Client: The target is an iron-sulfur cluster biosynthesis protein from Micrococcales, or possibly one domain of it: MLTVTENARTAVGTLAEQAGVPAEGGLRIAQSADQPGNFELALVPAPQPEDQVVDEQGQTHVFVDSEAAIALATLELDAQPSTEGPGFVLSPQHD

The starting antibody Fv, numbered sequentially along each chain, is: VH: EVQLQQSGPELVKPGASVKVSCKASGYTFTKYRMYWVKQNHGESLEWIAYIRPGNGNEFYNQKFQGKATVTLDKSSSTAFMHLNSLTSEDSAVYYCARKNFGFDFWGQGTLVTVSA VL: QAVVTQESALTTSPGETVTLTCRSSTGAVGDFNFFNWVQEKPDHLFSGLIGVMNNRFPGVPARFSGSLTGDKAVLTITGAQTEDEAIYFCALSLIGDTVFGGGTKLTVL

Folding the sequences together gives this model.
Amino acid sequence: MLTVTENARTAVGTLAEQAGVPAEGGLRIAQSADQPGNFELALVPAPQPEDQVVDEQGQTHVFVDSEAAIALATLELDAQPSTEGPGFVLSPQHD
Amino acid sequence: EVQLQQSGPELVKPGASVKVSCKASGYTFTKYRMYWVKQNHGESLEWIAYIRPGNGNEFYNQKFQGKATVTLDKSSSTAFMHLNSLTSEDSAVYYCARKNFGFDFWGQGTLVTVSA
Amino acid sequence: QAVVTQESALTTSPGETVTLTCRSSTGAVGDFNFFNWVQEKPDHLFSGLIGVMNNRFPGVPARFSGSLTGDKAVLTITGAQTEDEAIYFCALSLIGDTVFGGGTKLTVL
Repeated sequence: MLTVTENARTAVGTLAEQAGVPAEGGLRIAQSADQPGNFELALVPAPQPEDQVVDEQGQTHVFVDSEAAIALATLELDAQPSTEGPGFVLSPQHD
Repeated sequence: EVQLQQSGPELVKPGASVKVSCKASGYTFTKYRMYWVKQNHGESLEWIAYIRPGNGNEFYNQKFQGKATVTLDKSSSTAFMHLNSLTSEDSAVYYCARKNFGFDFWGQGTLVTVSA
Repeated sequence: QAVVTQESALTTSPGETVTLTCRSSTGAVGDFNFFNWVQEKPDHLFSGLIGVMNNRFPGVPARFSGSLTGDKAVLTITGAQTEDEAIYFCALSLIGDTVFGGGTKLTVL
């Protein structure tokens, strides 16, 4: 299952607050339709019916498309600050 | 269908207070922030405050700190805004608006006129 | 503090494509479009058009679209109709703040 760092959790919370995302909404990760090795990030008002919900115990919601969940199973979502807001990074999970 | 129904117009004297209501219907009241917005002199808009109905947390535009107080009643799906110590500068149309990535649904507006 | 600037007025004709712009005084808008768009029709009739991230709200005609071009948020009406005559506000969502533009009066004739 995709894991989410504290930096990424904070970044998602900040983006959701700024965007005015409803209480059940959050960040959704899906595979790109045009480039299957790439992922797309979007803020959504609710998960899709078959989405994996990655963070059940936080106020921050991260959703993963069912197809993308397989590709992301060993990865970690992190965030790094930038001049234009947080940049999200996918990297191998730490042991 | 989503509807936001506001209370009717108010004509009040300087120094008075007014309480505007906004009754929501057609959606789950607790899932969306409710904003209050002031329309100044028929043109500019300013946000006043918002409330998260799920937990009752209130957030204020610093410009309206001490002027406005927002509350809600979950059982009636109604948001309220109280304006105190009214002056002629508070004469405006006030709206409630639901936040969903943007202000998707608005109340019909409540005209507040402060006149000596 | 941020100031959001819009054209004060624009005139178009039925069937024409018209663009309304929205710009923050703080410059660049970044990779995410945090502007949203609201329509005011006569008698203070407000409704949302486009949410942040260019989300068109349900029931809004497909001729309305939002985009981010350089330092400007853009509302495009592809094939304007007479009922699109209205005042259009954009709003910039910031951390702990929301800043409305002054509104653009669109005339369609």

Consultant: All structures and binding effects here are computed predictions, not laboratory measurements.

Client: What happens with H:K31R, H:R52T and H:N100Y, where H: and L: mark the antibody's heavy and light chains and unprefixed residues are the target's?

Consultant: This mutant is predicted to impair binding. Originally, H:Lys31 forms a salt bridge with Glu24, H:Arg52 forms one with Glu17, and H:Asn100 grazes Gly20, Pro22 and Pro45. The mutant cannot be placed reliably, so losing the Glu17 bridge is only one possible cause.

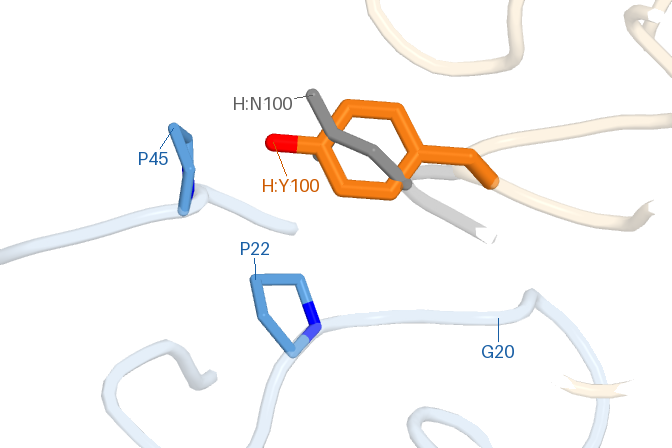
H:N100Y is shown near Gly20, Pro22 and Pro45, with the old side chain gray, the new one orange and target residues blue. Each close-up shows one of several predicted models, with close polar atoms joined by dashes; the discussion ignores those that don't recur across predictions.

Client: What about L:M53E in CDR-L2?

Consultant: It ranks better and becomes the running best. Methionine rests against Leu43, whereas glutamate makes no lasting contact. Meanwhile L:Phe32 gains contacts with Ala19 and Leu43, so the benefit may be indirect, with its ring covering that hydrophobic surface instead.

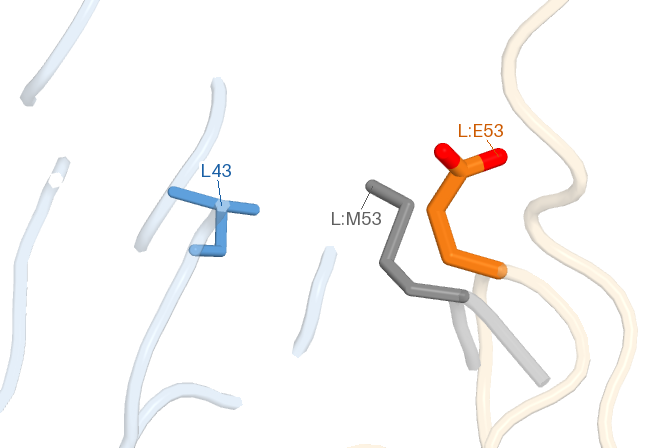
L:M53E is shown beside Leu43.

Client: Suppose we add H:Y32F, L:V29T and L:F34N.

Consultant: The predicted effect is strongly negative. In the running best, H:Tyr32 lies against Pro22, L:Val29 skims Glu84, and L:Phe34 covers Leu15, Gln18 and Ala19. No dependable complex emerges. Small, polar asparagine could be a poor substitute for that last ring, but its effect is not isolated.

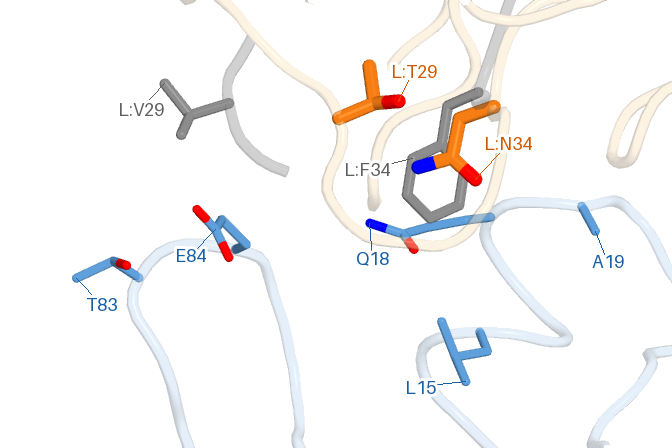
L:F34N and L:V29T appear with Leu15, Gln18, Ala19 and Glu84.

Client: How do H:F101V, L:F34L and L:L94H fare?

Consultant: They rank far worse, with no trustworthy binding arrangement. H:Phe101 in CDR-H3 normally touches Val21, Pro22 and Leu43 through Pro45, and makes a backbone hydrogen bond with Gly20. L:Leu94 only brushes Gln18. Shrinking both phenylalanines together may remove too much hydrophobic contact.

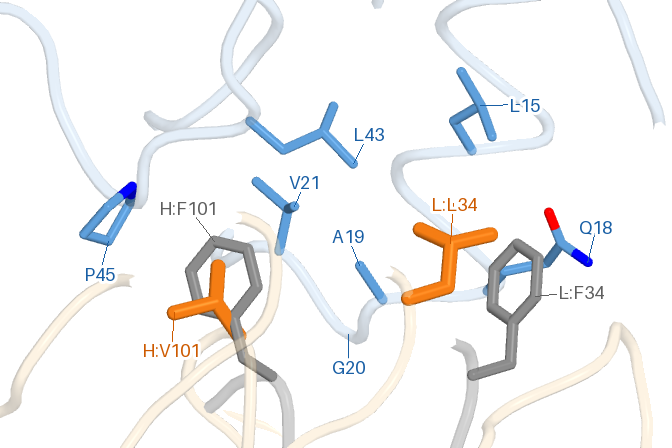
H:F101V and L:F34L appear among Leu15, Ala19, Val21, Leu43 and Pro45.

Client: And H:K31F, H:R33Y and L:F34N together?

Consultant: The calculation heavily disfavors them. They remove the salt bridges from H:Lys31 to Glu24 and from H:Arg33 to Glu17, along with the ring over Leu15. The mutant's position is too uncertain to apportion blame.

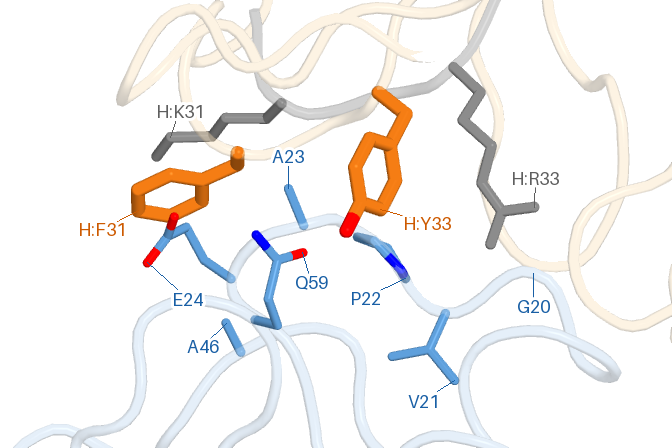
H:R33Y and H:K31F are drawn with the target stretch from Gly20 to Glu24.

Client: What does H:R33H do alone?

Consultant: It is predicted to impair binding severely. This CDR-H1 arginine touches Gly20 and engages both the charge and the backbone of Glu17, while histidine yields no reliable pose. Its short, rigid side chain plausibly cannot reach the same hydrogen-bonding partners.

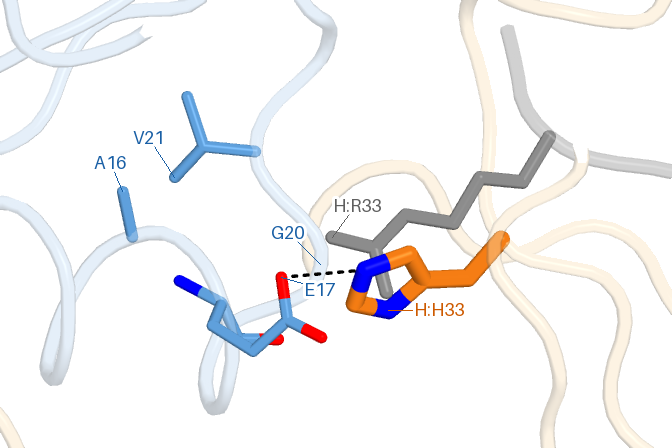
H:R33H is shown near Glu17 and Gly20.

Client: How about H:K31S, H:R33Q and L:I95P?

Consultant: The predicted effect is positive, making this the running best. H:Ser31 keeps the backbone bond with Ala23 and trades the Glu24 salt bridge for a hydrogen bond. Flexible H:Gln33 hydrogen-bonds to Glu17's side chain and backbone, so positive charge appears dispensable here. L:Pro95 retains the contact with Gln18 but gives up Thr14.

Elsewhere, H:Lys99 and H:Phe101 gain hydrogen bonds to the backbone of Gln18 and Ala19, respectively, and H:Tyr50 settles against Glu17, while L:Phe32 leaves Ala19. No single substitution can take the credit.

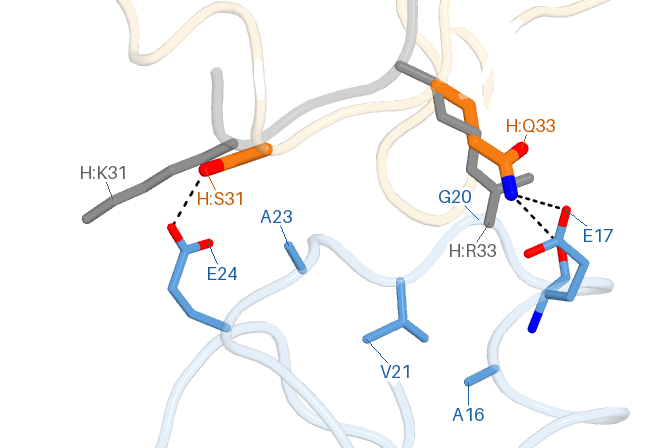
H:R33Q and H:K31S appear with Glu17, Gly20, Ala23 and Glu24.

Client: What if H:Y32F is made by itself?

Consultant: It ranks about the same, so the running best stays. Either ring sits against Pro22, suggesting that the hydroxyl contributes little.

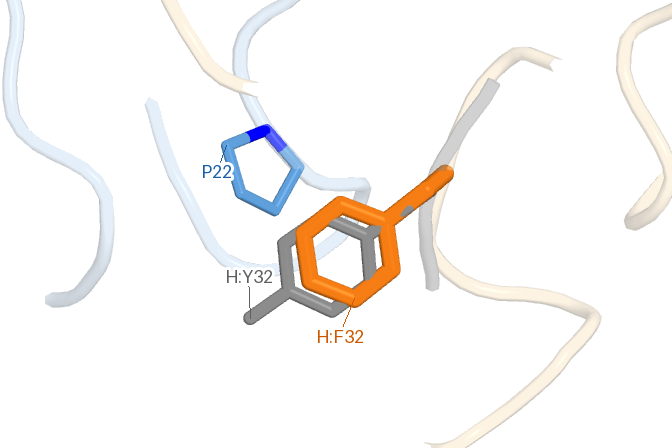
H:Y32F is shown beside Pro22.

Client: What does L:V29F in CDR-L1 bring?

Consultant: Predicted binding is essentially unchanged, and tyrosine-sized bulk is not carried forward here. Phenylalanine presses against Glu84, which valine hardly reaches, and backbone bonds appear from L:Gly30 to Glu84 and H:Gly102 to Ala19. The contacts do not explain why this brings no gain.

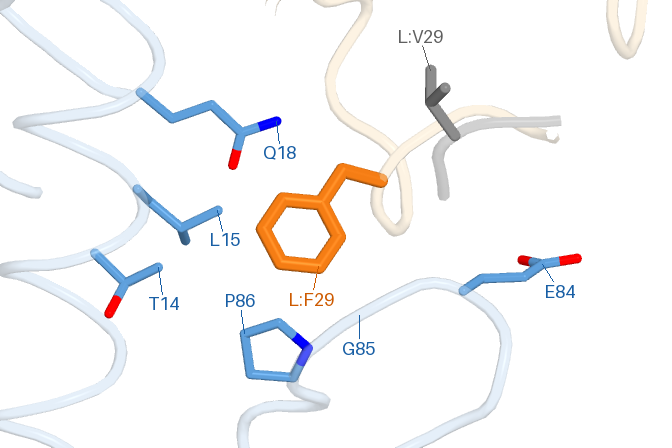
L:V29F is drawn with Leu15, Gln18, Glu84 and Pro86.

Client: And next door, L:G30A?

Consultant: The calculation is indifferent, so glycine stays. Alanine turns a glancing contact with Glu84 into a closer one, but a methyl group probably gains little against a charged loop residue.

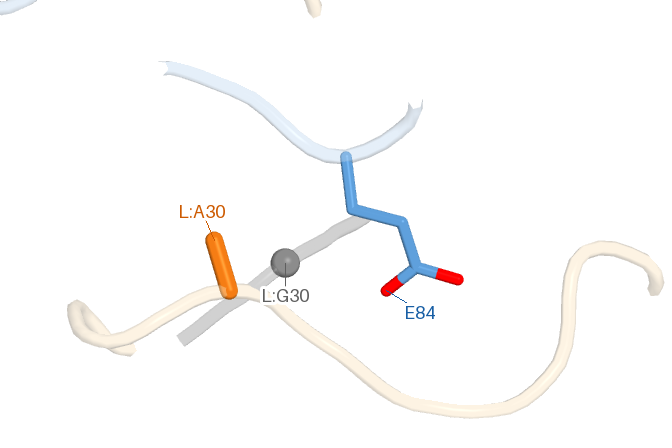
L:G30A is shown beside Glu84.

Client: What about H:Y32Q?

Consultant: That ranks worse. Glutamine still touches Pro22, but H:Ser31 loses its hydrogen bond to Glu24 and L:Ser93 no longer nestles against Gln18. Since tyrosine and phenylalanine both serve, an aromatic face probably suits the proline and steadies the neighboring contacts.

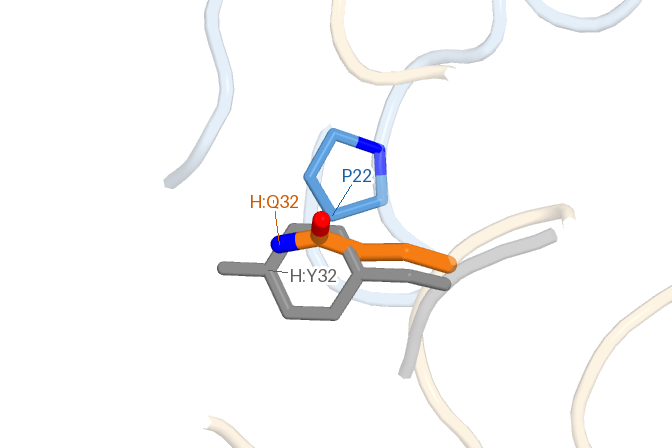
H:Y32Q is shown beside Pro22.

Client: How does H:F101H come out?

Consultant: It is strongly disfavored by the calculation. Histidine keeps most of phenylalanine's neighbors and hydrogen-bonds to the Leu43 backbone, but loses Pro22 and the backbone bond with Gly20. New contacts from H:Asn100, H:Gly102 and L:Phe32 do not compensate. A polar ring is probably costly to bury beside Val21 and Val44.

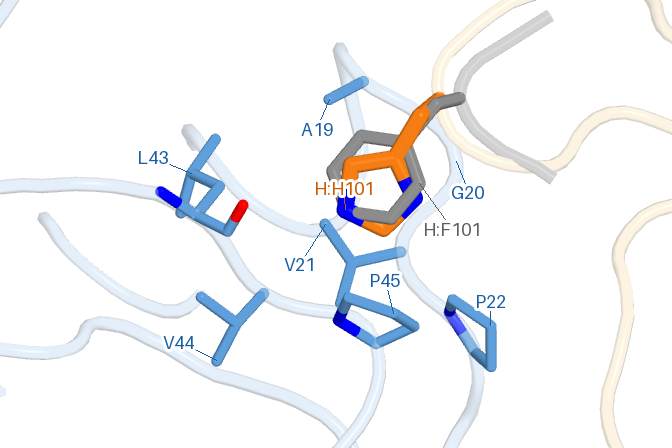
H:F101H appears among Gly20, Val21, Pro22, Leu43, Val44 and Pro45.

Client: And H:F101L?

Consultant: Leucine is predicted to improve binding and joins the running best. It preserves the backbone bonds with Ala19 and Gly20 and the packing against Val21, Val44 and Pro45, while releasing Pro22 and Leu43. H:Lys99 now touches Ala19, and L:Phe32 reaches Leu27. A smaller, wholly nonpolar side chain may let the surrounding loops fit more snugly.

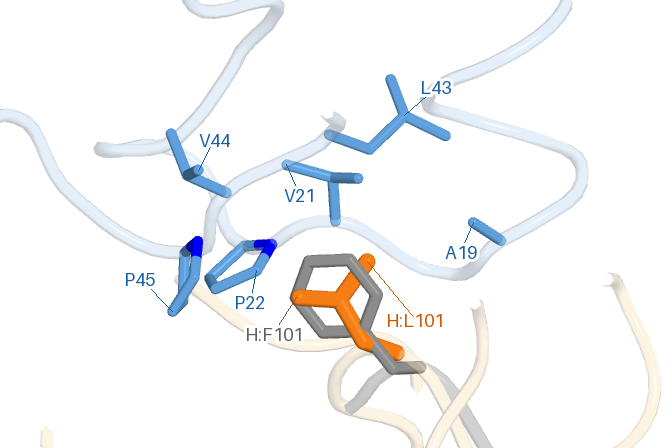
H:F101L appears among Ala19, Val21, Leu43, Val44 and Pro45.

Client: Does H:N55D in CDR-H2 matter?

Consultant: The predicted effect is neutral, and it is not kept. Neither residue holds a target contact. L:Asp31 no longer sits close to the similarly charged Glu84, without evident benefit.

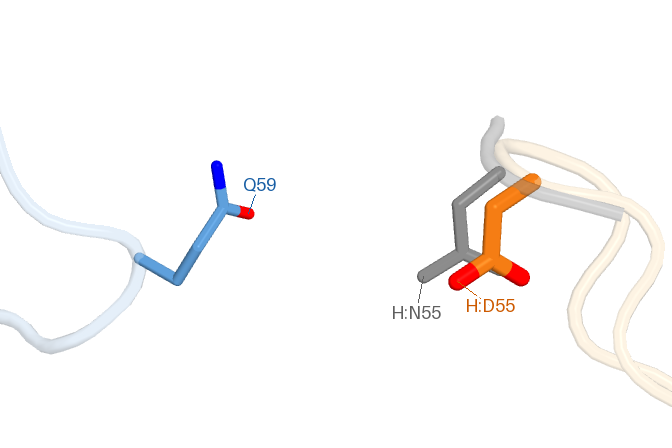
H:N55D is shown with Gln59.

Client: What about changing that aspartate, with L:D31H?

Consultant: The ranking hardly moves, so aspartate remains. Histidine removes the like-charge pairing with Glu84 but forms no stable contact of its own. Any repulsion there seems weak.

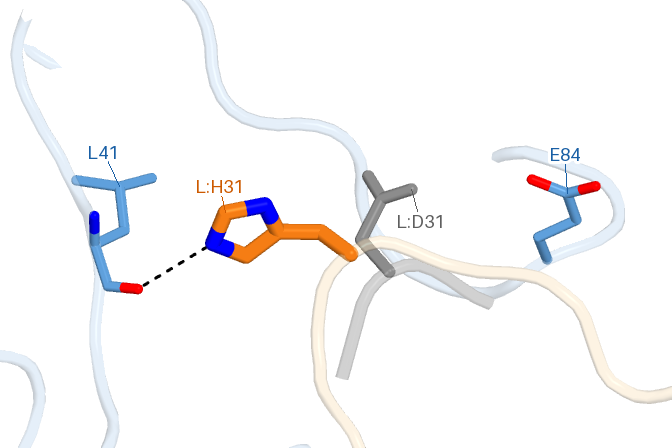
L:D31H is drawn with Leu41 and Glu84.

Client: What happens with H:N55Q?

Consultant: It ranks level with the running best, which stands. The longer amide reaches Gln59 for a hydrogen bond that asparagine lacks, and L:Asp31 again parts from Glu84. A peripheral bond may gain little over bonding with water.

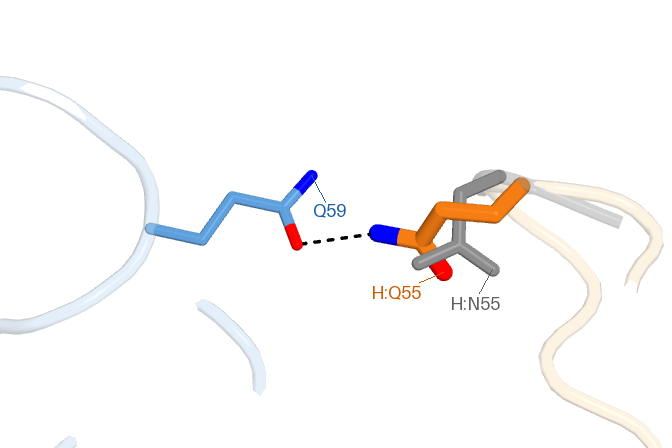
H:N55Q is shown with Gln59.

Client: And H:F59Y?

Consultant: The calculation shows no real preference, so phenylalanine stays. Both rings merely skirt Glu17, and the hydroxyl finds no target partner. The L:Asp31 pairing with Glu84 disappears here too.

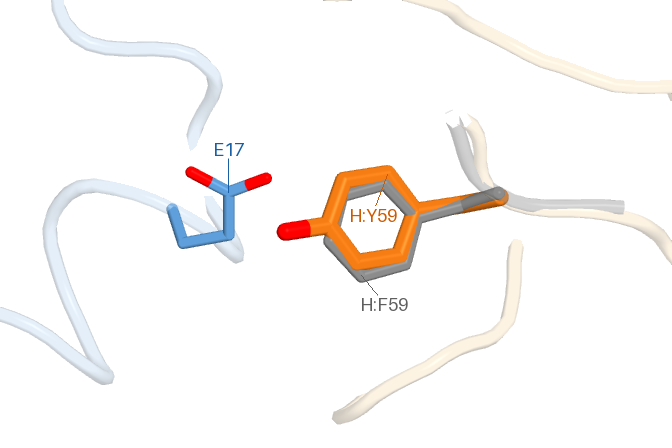
H:F59Y is shown near Glu17.

Client: How does H:L101Y compare?

Consultant: It ranks far worse. Tyrosine keeps leucine's contacts, adds Pro22 and Leu43, and hydrogen-bonds to the backbone of Leu43 and Val44, while L:Ser93 gains a bond to the Gln18 backbone. However, H:Lys99 loses Ala19, and L:Phe32 loses Leu27 and Leu41. As with histidine, a polar group seems unwelcome here, and the added bulk may disturb neighboring packing.

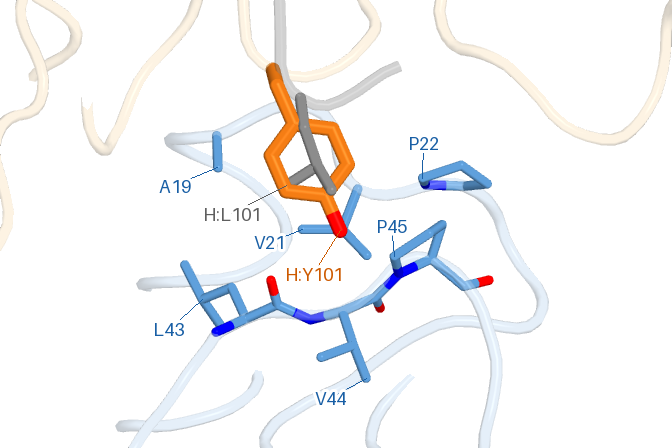
H:L101Y appears among Ala19, Val21, Pro22, Leu43, Val44 and Pro45.

Client: Which design is best overall?

Consultant: The one carrying H:K31S, H:R33Q, H:F101L, L:M53E and L:I95P. It ranks far better than the start, with a confidently predicted interface in which L:Glu53 now hydrogen-bonds to the Leu43 backbone.

Its sequence is: VH: EVQLQQSGPELVKPGASVKVSCKASGYTFTSYQMYWVKQNHGESLEWIAYIRPGNGNEFYNQKFQGKATVTLDKSSSTAFMHLNSLTSEDSAVYYCARKNLGFDFWGQGTLVTVSA VL: QAVVTQESALTTSPGETVTLTCRSSTGAVGDFNFFNWVQEKPDHLFSGLIGVENNRFPGVPARFSGSLTGDKAVLTITGAQTEDEAIYFCALSLPGDTVFGGGTKLTVL

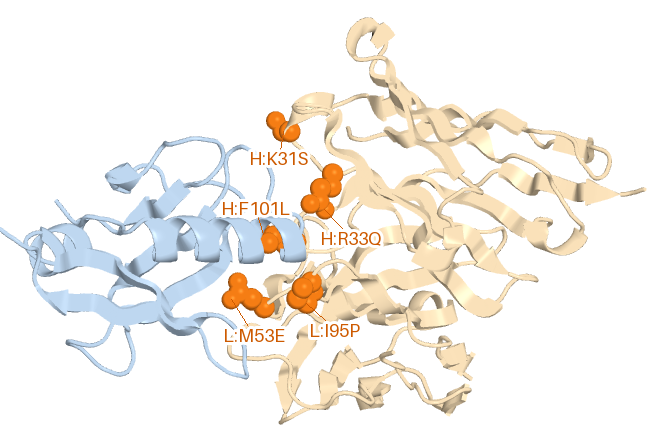
The whole final complex has the target in pale blue, the binder in pale orange and the changed side chains as orange spheres.

Client: So what does this target want from a binder?

Consultant: The predictions favor nonpolar packing bordered by hydrogen bonds. At H:101, leucine is preferred against Val21, Val44 and Pro45, with its backbone bonded to Ala19 and Gly20. L:Phe32 and L:Phe34 cover the hydrophobic surface around Leu15 and Leu43, although neither is varied alone. Pro22 favors an aromatic ring at H:32.

Glu17 suits a flexible hydrogen-bond donor at H:33, such as glutamine, supported by H:Tyr50 and the H:Arg52 salt bridge. H:Ser31 holds the Ala23 backbone, while H:Lys99, L:Ser93 and L:Pro95 engage Gln18.

The calculations argue against polar rings at H:101, histidine at H:33 and glutamine at H:32, and every combination replacing L:Phe34 ranks far worse. Extra contacts toward Glu84 or Gln59 bring no predicted gain.